The site on this leucine-rich repeat domain-containing protein from Triparma poses a mixed chemical problem. Its loops present aromatic and sulfur-containing side chains alongside small residues, polar groups and charges of both signs. A binder, here a nanobody (VHH), has to cover the nonpolar surface without leaving buried polar groups short of partners.

Target sequence: MRQVTKVVFLLNITKFGDCACMYAVNLVVVDIPEGITIIGGASFAGCSSLKEIKFPKSLTSIGSNSFDFCSSLEKVDLLHTNVRVLDGRAFRECTSLREMKVPDSLQEFGTDVFYNCSKLVPSDIDKKDNEAVVAYLRSIQ

Starting nanobody: QLQLVESGGGLVQAGGSMRLSCAASRNIDLYPVGWHRQAPGKQRELVAKIFSGATAYADSVKGRFTISRDNTKNTVYLQMNSLKVEDTAVYYCAAEDYFDENEYWGQGTQVTVSS

Predicted structure:
Amino acid sequence: MRQVTKVVFLLNITKFGDCACMYAVNLVVVDIPEGITIIGGASFAGCSSLKEIKFPKSLTSIGSNSFDFCSSLEKVDLLHTNVRVLDGRAFRECTSLREMKVPDSLQEFGTDVFYNCSKLVPSDIDKKDNEAVVAYLRSIQ
Amino acid sequence: QLQLVESGGGLVQAGGSMRLSCAASRNIDLYPVGWHRQAPGKQRELVAKIFSGATAYADSVKGRFTISRDNTKNTVYLQMNSLKVEDTAVYYCAAEDYFDENEYWGQGTQVTVSS
Repeated sequence: MRQVTKVVFLLNITKFGDCACMYAVNLVVVDIPEGITIIGGASFAGCSSLKEIKFPKSLTSIGSNSFDFCSSLEKVDLLHTNVRVLDGRAFRECTSLREMKVPDSLQEFGTDVFYNCSKLVPSDIDKKDNEAVVAYLRSIQ
Repeated sequence: QLQLVESGGGLVQAGGSMRLSCAASRNIDLYPVGWHRQAPGKQRELVAKIFSGATAYADSVKGRFTISRDNTKNTVYLQMNSLKVEDTAVYYCAAEDYFDENEYWGQGTQVTVSS
């Protein structure tokens, strides 16, 4: 399988575009450029080989379905970011996701952000309850 | 305008097998596709979903049902084995379109499992 690091340069310097890397099935590692404040809706949906992503400090929101079906994504580190919003289904079906660090600024959630993230929290934590999931993640980071 | 047509339903005895087909009017590679079902008097529920090589299943069907796709035929399948009376329902195929944020649904196909 070919490993590809993709650098996406957008004319909109503050937003990584909606659907921009959707279905990029060979994308393994992504480094989101500094200055991007918004990751657009479905931007990495179906990136089934994506294992590693680095987020810029400037990031404030992650759009709906942004990492939907990123089934190989193992770790997400948002601790150094200013993220306030994880919109609906942002990490739905991230079935390999086992570690996530969240910043103190995170306070808004869409529906089903962590649906079927089966490795992210113990079985007694309801993955449909975004606040319970985030409370758990904060307790162990 | 994406059109989805389900086929393959019918009457089957408990313990039997059946394969449902969902034929799309055009290429659906970029769409998450799911099978849903609605039993009489119950709410519609997701049964299985496939996108980008990944699959997900409802707990009630794990190990018995398999979703797959044939991109050369624009068709998604649901293989249903070890059928139970409680699997009786109308089965619907649905596709999610991230670009226009719409869902597209087929007309449904009846599956009846007799004891």

All structures and outcomes described here are computed predictions, and none comes from an experiment. Residues are numbered sequentially along each chain, not by an antibody scheme. Each mutant is made from the baseline, the best design so far.

## Mutant 1: F51->Y

Binder F51, in CDR2, rests against target Y23, A45, G46 and F69. The replacement adds a hydroxyl to its ring.

Predicted affinity decreases, and the starting design remains the baseline. The mutant has no reliable modelled pose, so its contacts are unknown. A plausible reading is that this largely nonpolar patch offers the hydroxyl too little in return for the water it must shed.

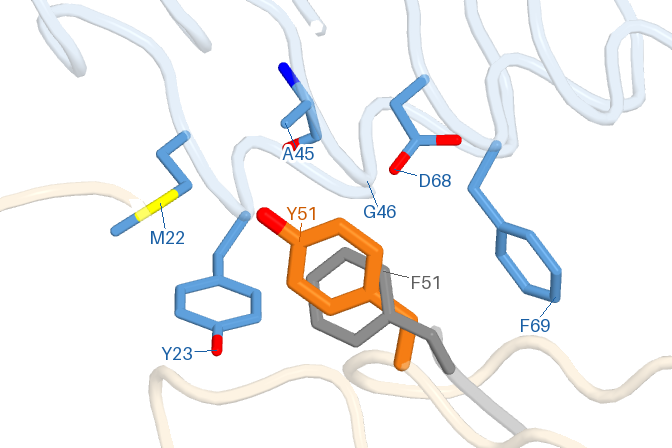
F51->Y beside target M22, Y23, A45, G46, D68 and F69, with the old side chain in gray, the new one in orange and target residues in blue. The close-ups each come from a single predicted structure, whose polar contacts are dashed; only those that persist from model to model count as bonds in the text.

## Mutant 2: D29->S, S52->E, E96->R

Binder D29, in CDR1, only grazes target Y23. S52, in CDR2, contacts target Y23 and G46 and hydrogen-bonds to the G46 backbone and to S48. E96, in CDR3, forms a salt bridge with target R92 while lying near the like charge of target D68.

The mutant is predicted to bind far worse and is dropped. It cannot be placed on the target with confidence. Lost hydrogen bonds and a reversed charge could both contribute, but this mutant cannot separate the replacements.

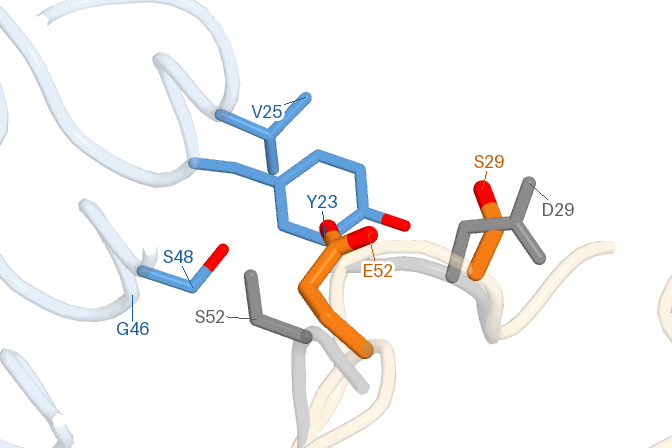
S52->E and D29->S, with the mutant laid onto the baseline pose, near target Y23, V25, G46 and S48.

## Mutant 3: E96->R

The charge reversal is now made alone, at the CDR3 glutamate that pairs with target R92 and sits close to target D68.

Predicted affinity is much lower, so E96 stays. No dependable pose emerges. The likely cause is that attraction to target R92 turns into repulsion, which nearby D68 does not offset. This replacement is enough for a large loss, leaving the effects of D29->S and S52->E unresolved.

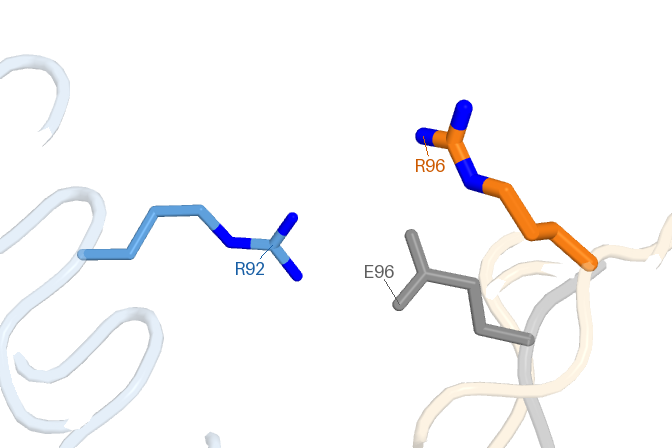
E96->R shown with target R92.

## Mutant 4: K49->R

Binder K49, in CDR2, lies against target F69 and close to the positive charge of target R92. Arginine keeps the charge but spreads it over a flat guanidinium group.

The replacement is predicted to improve binding, and this mutant becomes the baseline. R49 retains the F69 contact, packs against target R92 and forms a salt bridge with target E93. Guanidinium groups can stack despite their like charges, so arginine's shape and longer reach probably suit this mixed cluster better than lysine's compact amine.

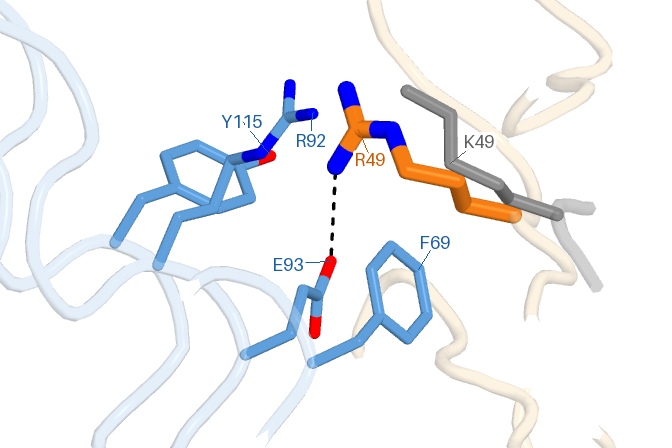
K49->R among target F69, R92, E93 and Y115.

## Mutant 5: A54->L

Binder A54, in CDR2, touches target F69 alone. Leucine adds a larger, branched nonpolar group.

The replacement is predicted to be tolerated, with no clear gain, and the baseline keeps A54. L54 reaches target G46 and S48 as well as F69. Binder R49 gains a salt bridge with target D68, and binder A56 meets F69. Meanwhile, binder L30 loses target M22, and binder S52 loses both its packing and its hydrogen bond with target G46. These gains and losses may roughly cancel.

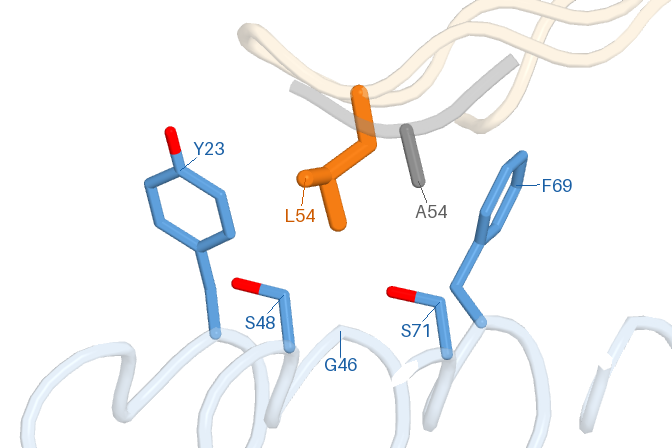
A54->L near target Y23, G46, S48, F69 and S71.

## Mutant 6: Y98->A

Binder Y98, in CDR3, sits among target M22, A42, A45, N65 and D68 and hydrogen-bonds to D68. Alanine cuts the side chain back to a methyl group.

This is predicted to be severely damaging, and Y98 is retained. The mutant's position on the target is uncertain. Removing the ring and hydroxyl presumably takes away a central anchor that serves both nonpolar and polar parts of the site.

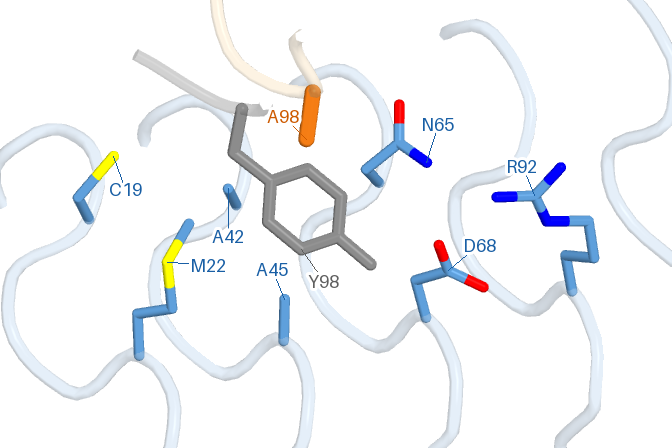
Y98->A with target M22, A42, A45, N65 and D68 among the surrounding residues.

## Mutant 7: Y98->L

The same tyrosine, which spans the target from M22 to its hydrogen-bond partner D68, becomes a medium-sized aliphatic residue.

The mutant is predicted to bind worse, though the penalty is smaller than with alanine, and the baseline stands. L98 still contacts target A42 and N65 but loses M22, A45 and D68, including the hydrogen bond. Binder E96 also no longer lies near target D68. Nonpolar bulk appears to do only part of the tyrosine's job.

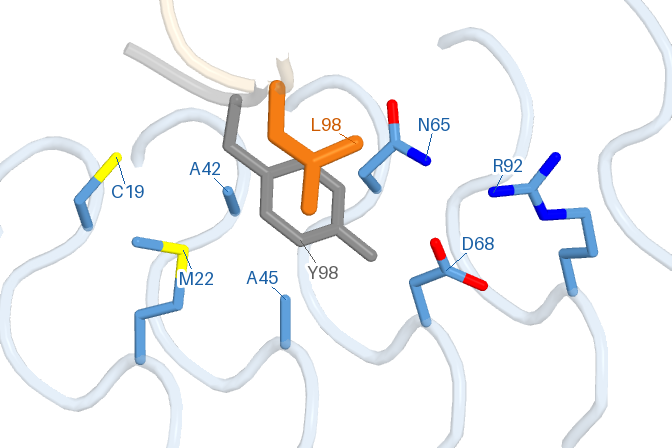
Y98->L in the site lined by target M22, A42, A45, N65 and D68.

## Mutant 8: Y31->I, S52->Q, A54->L

Binder Y31, in CDR1, has no consistent target contact. In CDR2, S52 touches target Y23 and G46 and hydrogen-bonds to the G46 backbone, while A54 touches target F69.

Predicted affinity increases, and all three replacements enter the baseline. I31 still makes no lasting contact, Q52 keeps only Y23, and L54 covers target Y23, G46, S48 and F69. Binder F51 gains target M22, and the backbone of binder G53 hydrogen-bonds to target Y23. Binder R49 switches its salt bridge from target E93 to D68, and binder L30 loses Y23.

Because A54->L alone makes little difference, the gain seems to need at least one of the other replacements. CDR2 may settle more favorably around target Y23, but no single replacement can take the credit.

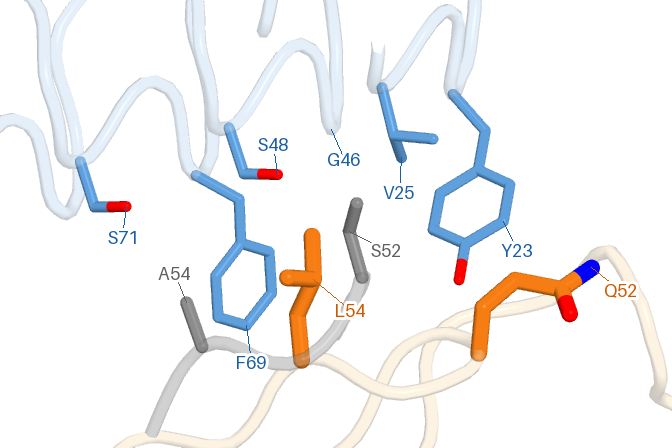
A54->L and S52->Q beside target Y23, G46, S48 and F69.

## Mutant 9: R49->K

Binder R49 now pairs with target D68 and lies against target F69 and R92. The replacement restores the original lysine within the altered CDR2.

Predicted affinity decreases sharply, so arginine stays. K49 contacts F69 and forms a salt bridge with target E93, but it loses the D68 bridge and the packing against R92 while remaining near that positive charge. Binder F51 gains target A45, and binder Y98 loses its packing against D68. A salt bridge to E93 is evidently not enough, which suggests that arginine's shape matters along with its charge.

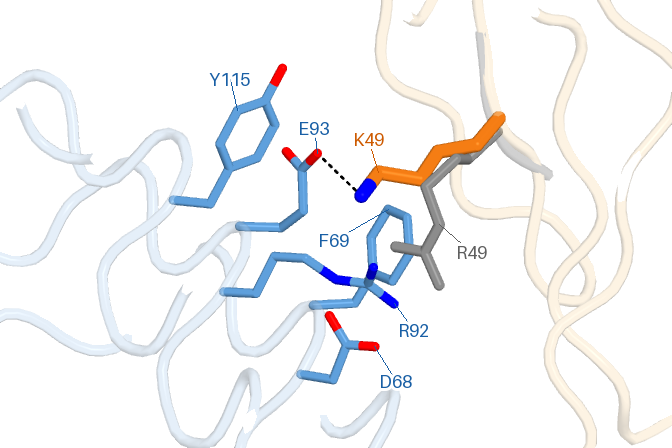
R49->K among target D68, F69, R92, E93 and Y115.

## Mutant 10: E101->G

Binder E101, in CDR3, makes only glancing contact with target S64. Glycine removes the side chain and its charge.

Predicted affinity is essentially unchanged, and E101 remains in the baseline. G101 has no persistent contact with the target. The position seems peripheral, with little interaction to lose.

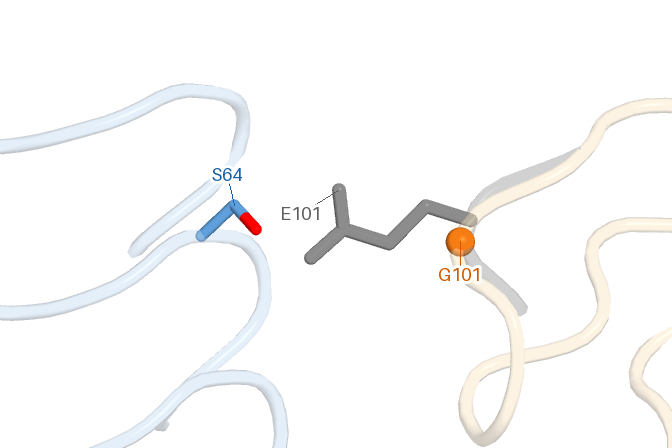
E101->G next to target S64.

## Mutant 11: R49->E, F51->I, Y98->T

Binder R49 bridges to target D68 and contacts F69 and R92. Binder F51 covers target M22, Y23, G46 and F69. Binder Y98 contacts target M22, A42, A45 and N65 and hydrogen-bonds to D68.

Together the replacements are predicted to impair binding greatly, and none is kept. The model gives no trustworthy pose. Placing a negative charge near target D68 while shrinking two aromatic residues probably disrupts much of the interface, although the share due to each is unknown.

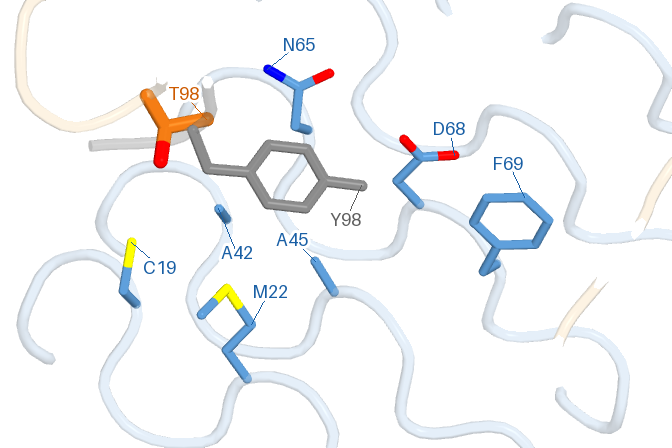
Y98->T, with the mutant laid onto the baseline pose, near target M22, A42, A45, N65 and D68.

## Mutant 12: R49->K, F51->L, Q52->G

All three positions lie in CDR2. R49 engages target D68, F69 and R92, F51 lies across target M22, Y23, G46 and F69, and Q52 leans on target Y23.

This mutant is predicted to bind much worse, leaving the baseline as it is. Its contacts cannot be assigned reliably. R49->K alone causes a large loss on this baseline and could account for the result, so little can be concluded about F51->L or Q52->G.

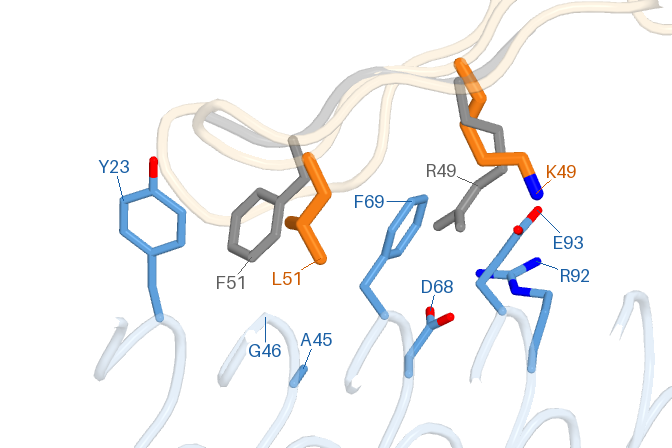
F51->L and R49->K with target Y23, A45, G46, D68, F69, R92 and E93.

## Mutant 13: G53->D

Binder G53, in CDR2, hydrogen-bonds to target Y23 through its backbone. Aspartate adds a short acidic side chain.

The replacement is predicted to be advantageous and joins the baseline. The hydrogen bond to Y23 now comes from the D53 side chain. A carboxylate is a good acceptor for a tyrosine hydroxyl, so it may provide a stronger or better-oriented bond than the backbone does.

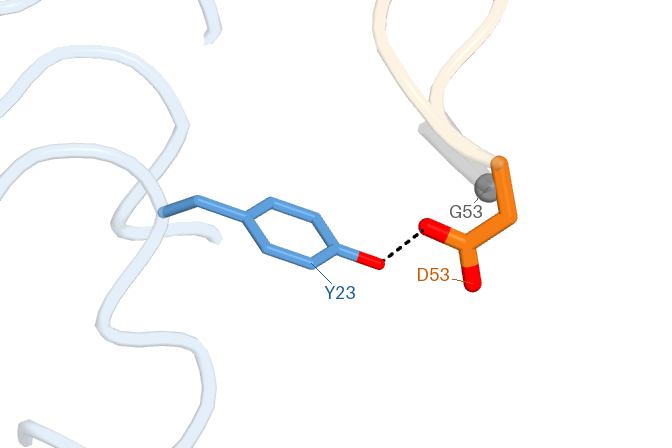
G53->D beside target Y23.

## Mutant 14: R49->K

Lysine replaces binder R49 with D53 now present. In this baseline, the arginine still forms a salt bridge with target D68 and rests against target F69 and R92.

Predicted affinity is far lower, and R49 is retained. K49 keeps the F69 contact and stays near the charge of R92, but has no salt bridge. Binder F51 picks up target A45. In each direct comparison, the favored arginine packs against R92 and lysine does not, which supports a role for the flat guanidinium group.

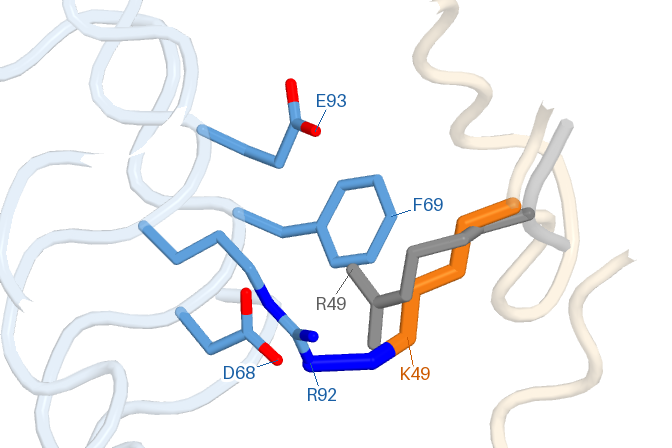
R49->K near target D68, F69, R92 and E93.

## Mutant 15: Y98->W

Binder Y98 continues to contact target M22, A42, A45, N65 and D68, with its hydrogen bond to D68. Tryptophan offers a larger aromatic surface and a differently placed donor.

The replacement is predicted to impair binding severely and is not carried forward. W98 retains only the A42 contact. The fused rings probably cannot sit where tyrosine does. Taken with alanine and leucine, this points to a need for a particular size and shape, perhaps with a hydroxyl that reaches D68.

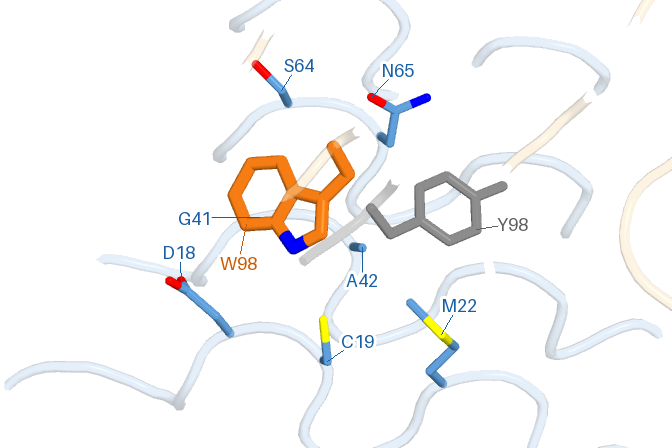
Y98->W with target C19, M22, G41, A42, S64 and N65 nearby.

## Mutant 16: F99->R

Binder F99, in CDR3, lies against the sulfur-containing target residues C19 and M22. Arginine puts a flexible, charged side chain in place of the ring.

The mutant is predicted to bind about as well as the baseline, which keeps F99. R99 only brushes C19 and loses M22. The contacts do not explain why losing this packing costs so little.

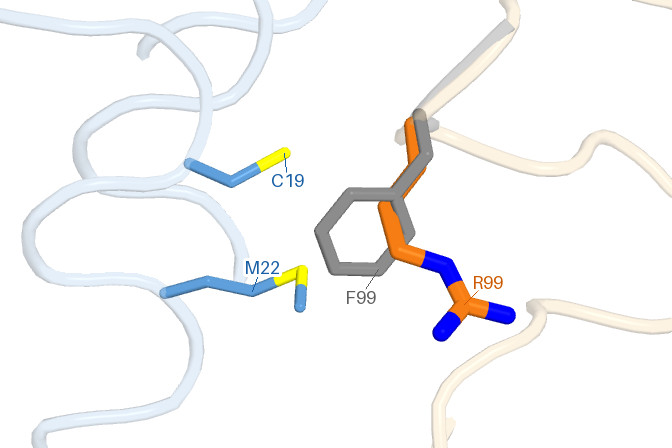
F99->R beside target C19 and M22.

## The resulting design

The best design is mutant 13, which carries Y31->I, K49->R, S52->Q, G53->D and A54->L. Its predicted affinity is far higher than that of the starting nanobody, and its interface is modelled with confidence.

Final sequence: QLQLVESGGGLVQAGGSMRLSCAASRNIDLIPVGWHRQAPGKQRELVARIFQDLTAYADSVKGRFTISRDNTKNTVYLQMNSLKVEDTAVYYCAAEDYFDENEYWGQGTQVTVSS

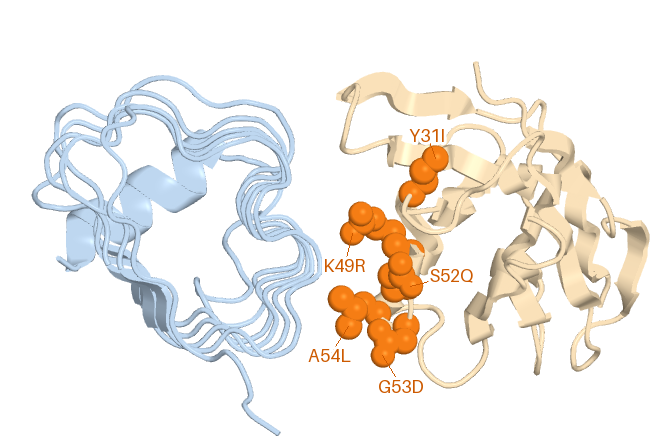
The whole final complex, with the target in pale blue, the binder in pale orange and side chains that differ from the start as orange spheres.

## What this target wants from a binder

The predictions favor an interface built on binder positions 49, 51, 96 and 98. Position 49 prefers arginine, which lies against target F69 and R92 while reaching an acidic partner. Position 51 suits phenylalanine on the patch around target Y23 and F69. Position 96 suits glutamate, which pairs with target R89 and R92 in the final model. Position 98 prefers tyrosine, which spans target M22, A42, A45 and N65 and hydrogen-bonds to D68.

Around this core, the predictions favor aspartate at binder position 53 as a partner for target Y23, and binder I31, Q52 and L54 as a set. Positions 99 and 101 each tolerate the one replacement tried. The changes to avoid are lysine at 49, an added hydroxyl at 51, charge reversal at 96, and either a smaller aliphatic residue or tryptophan at 98. At the core positions, even replacements that look conservative are predicted to cost affinity.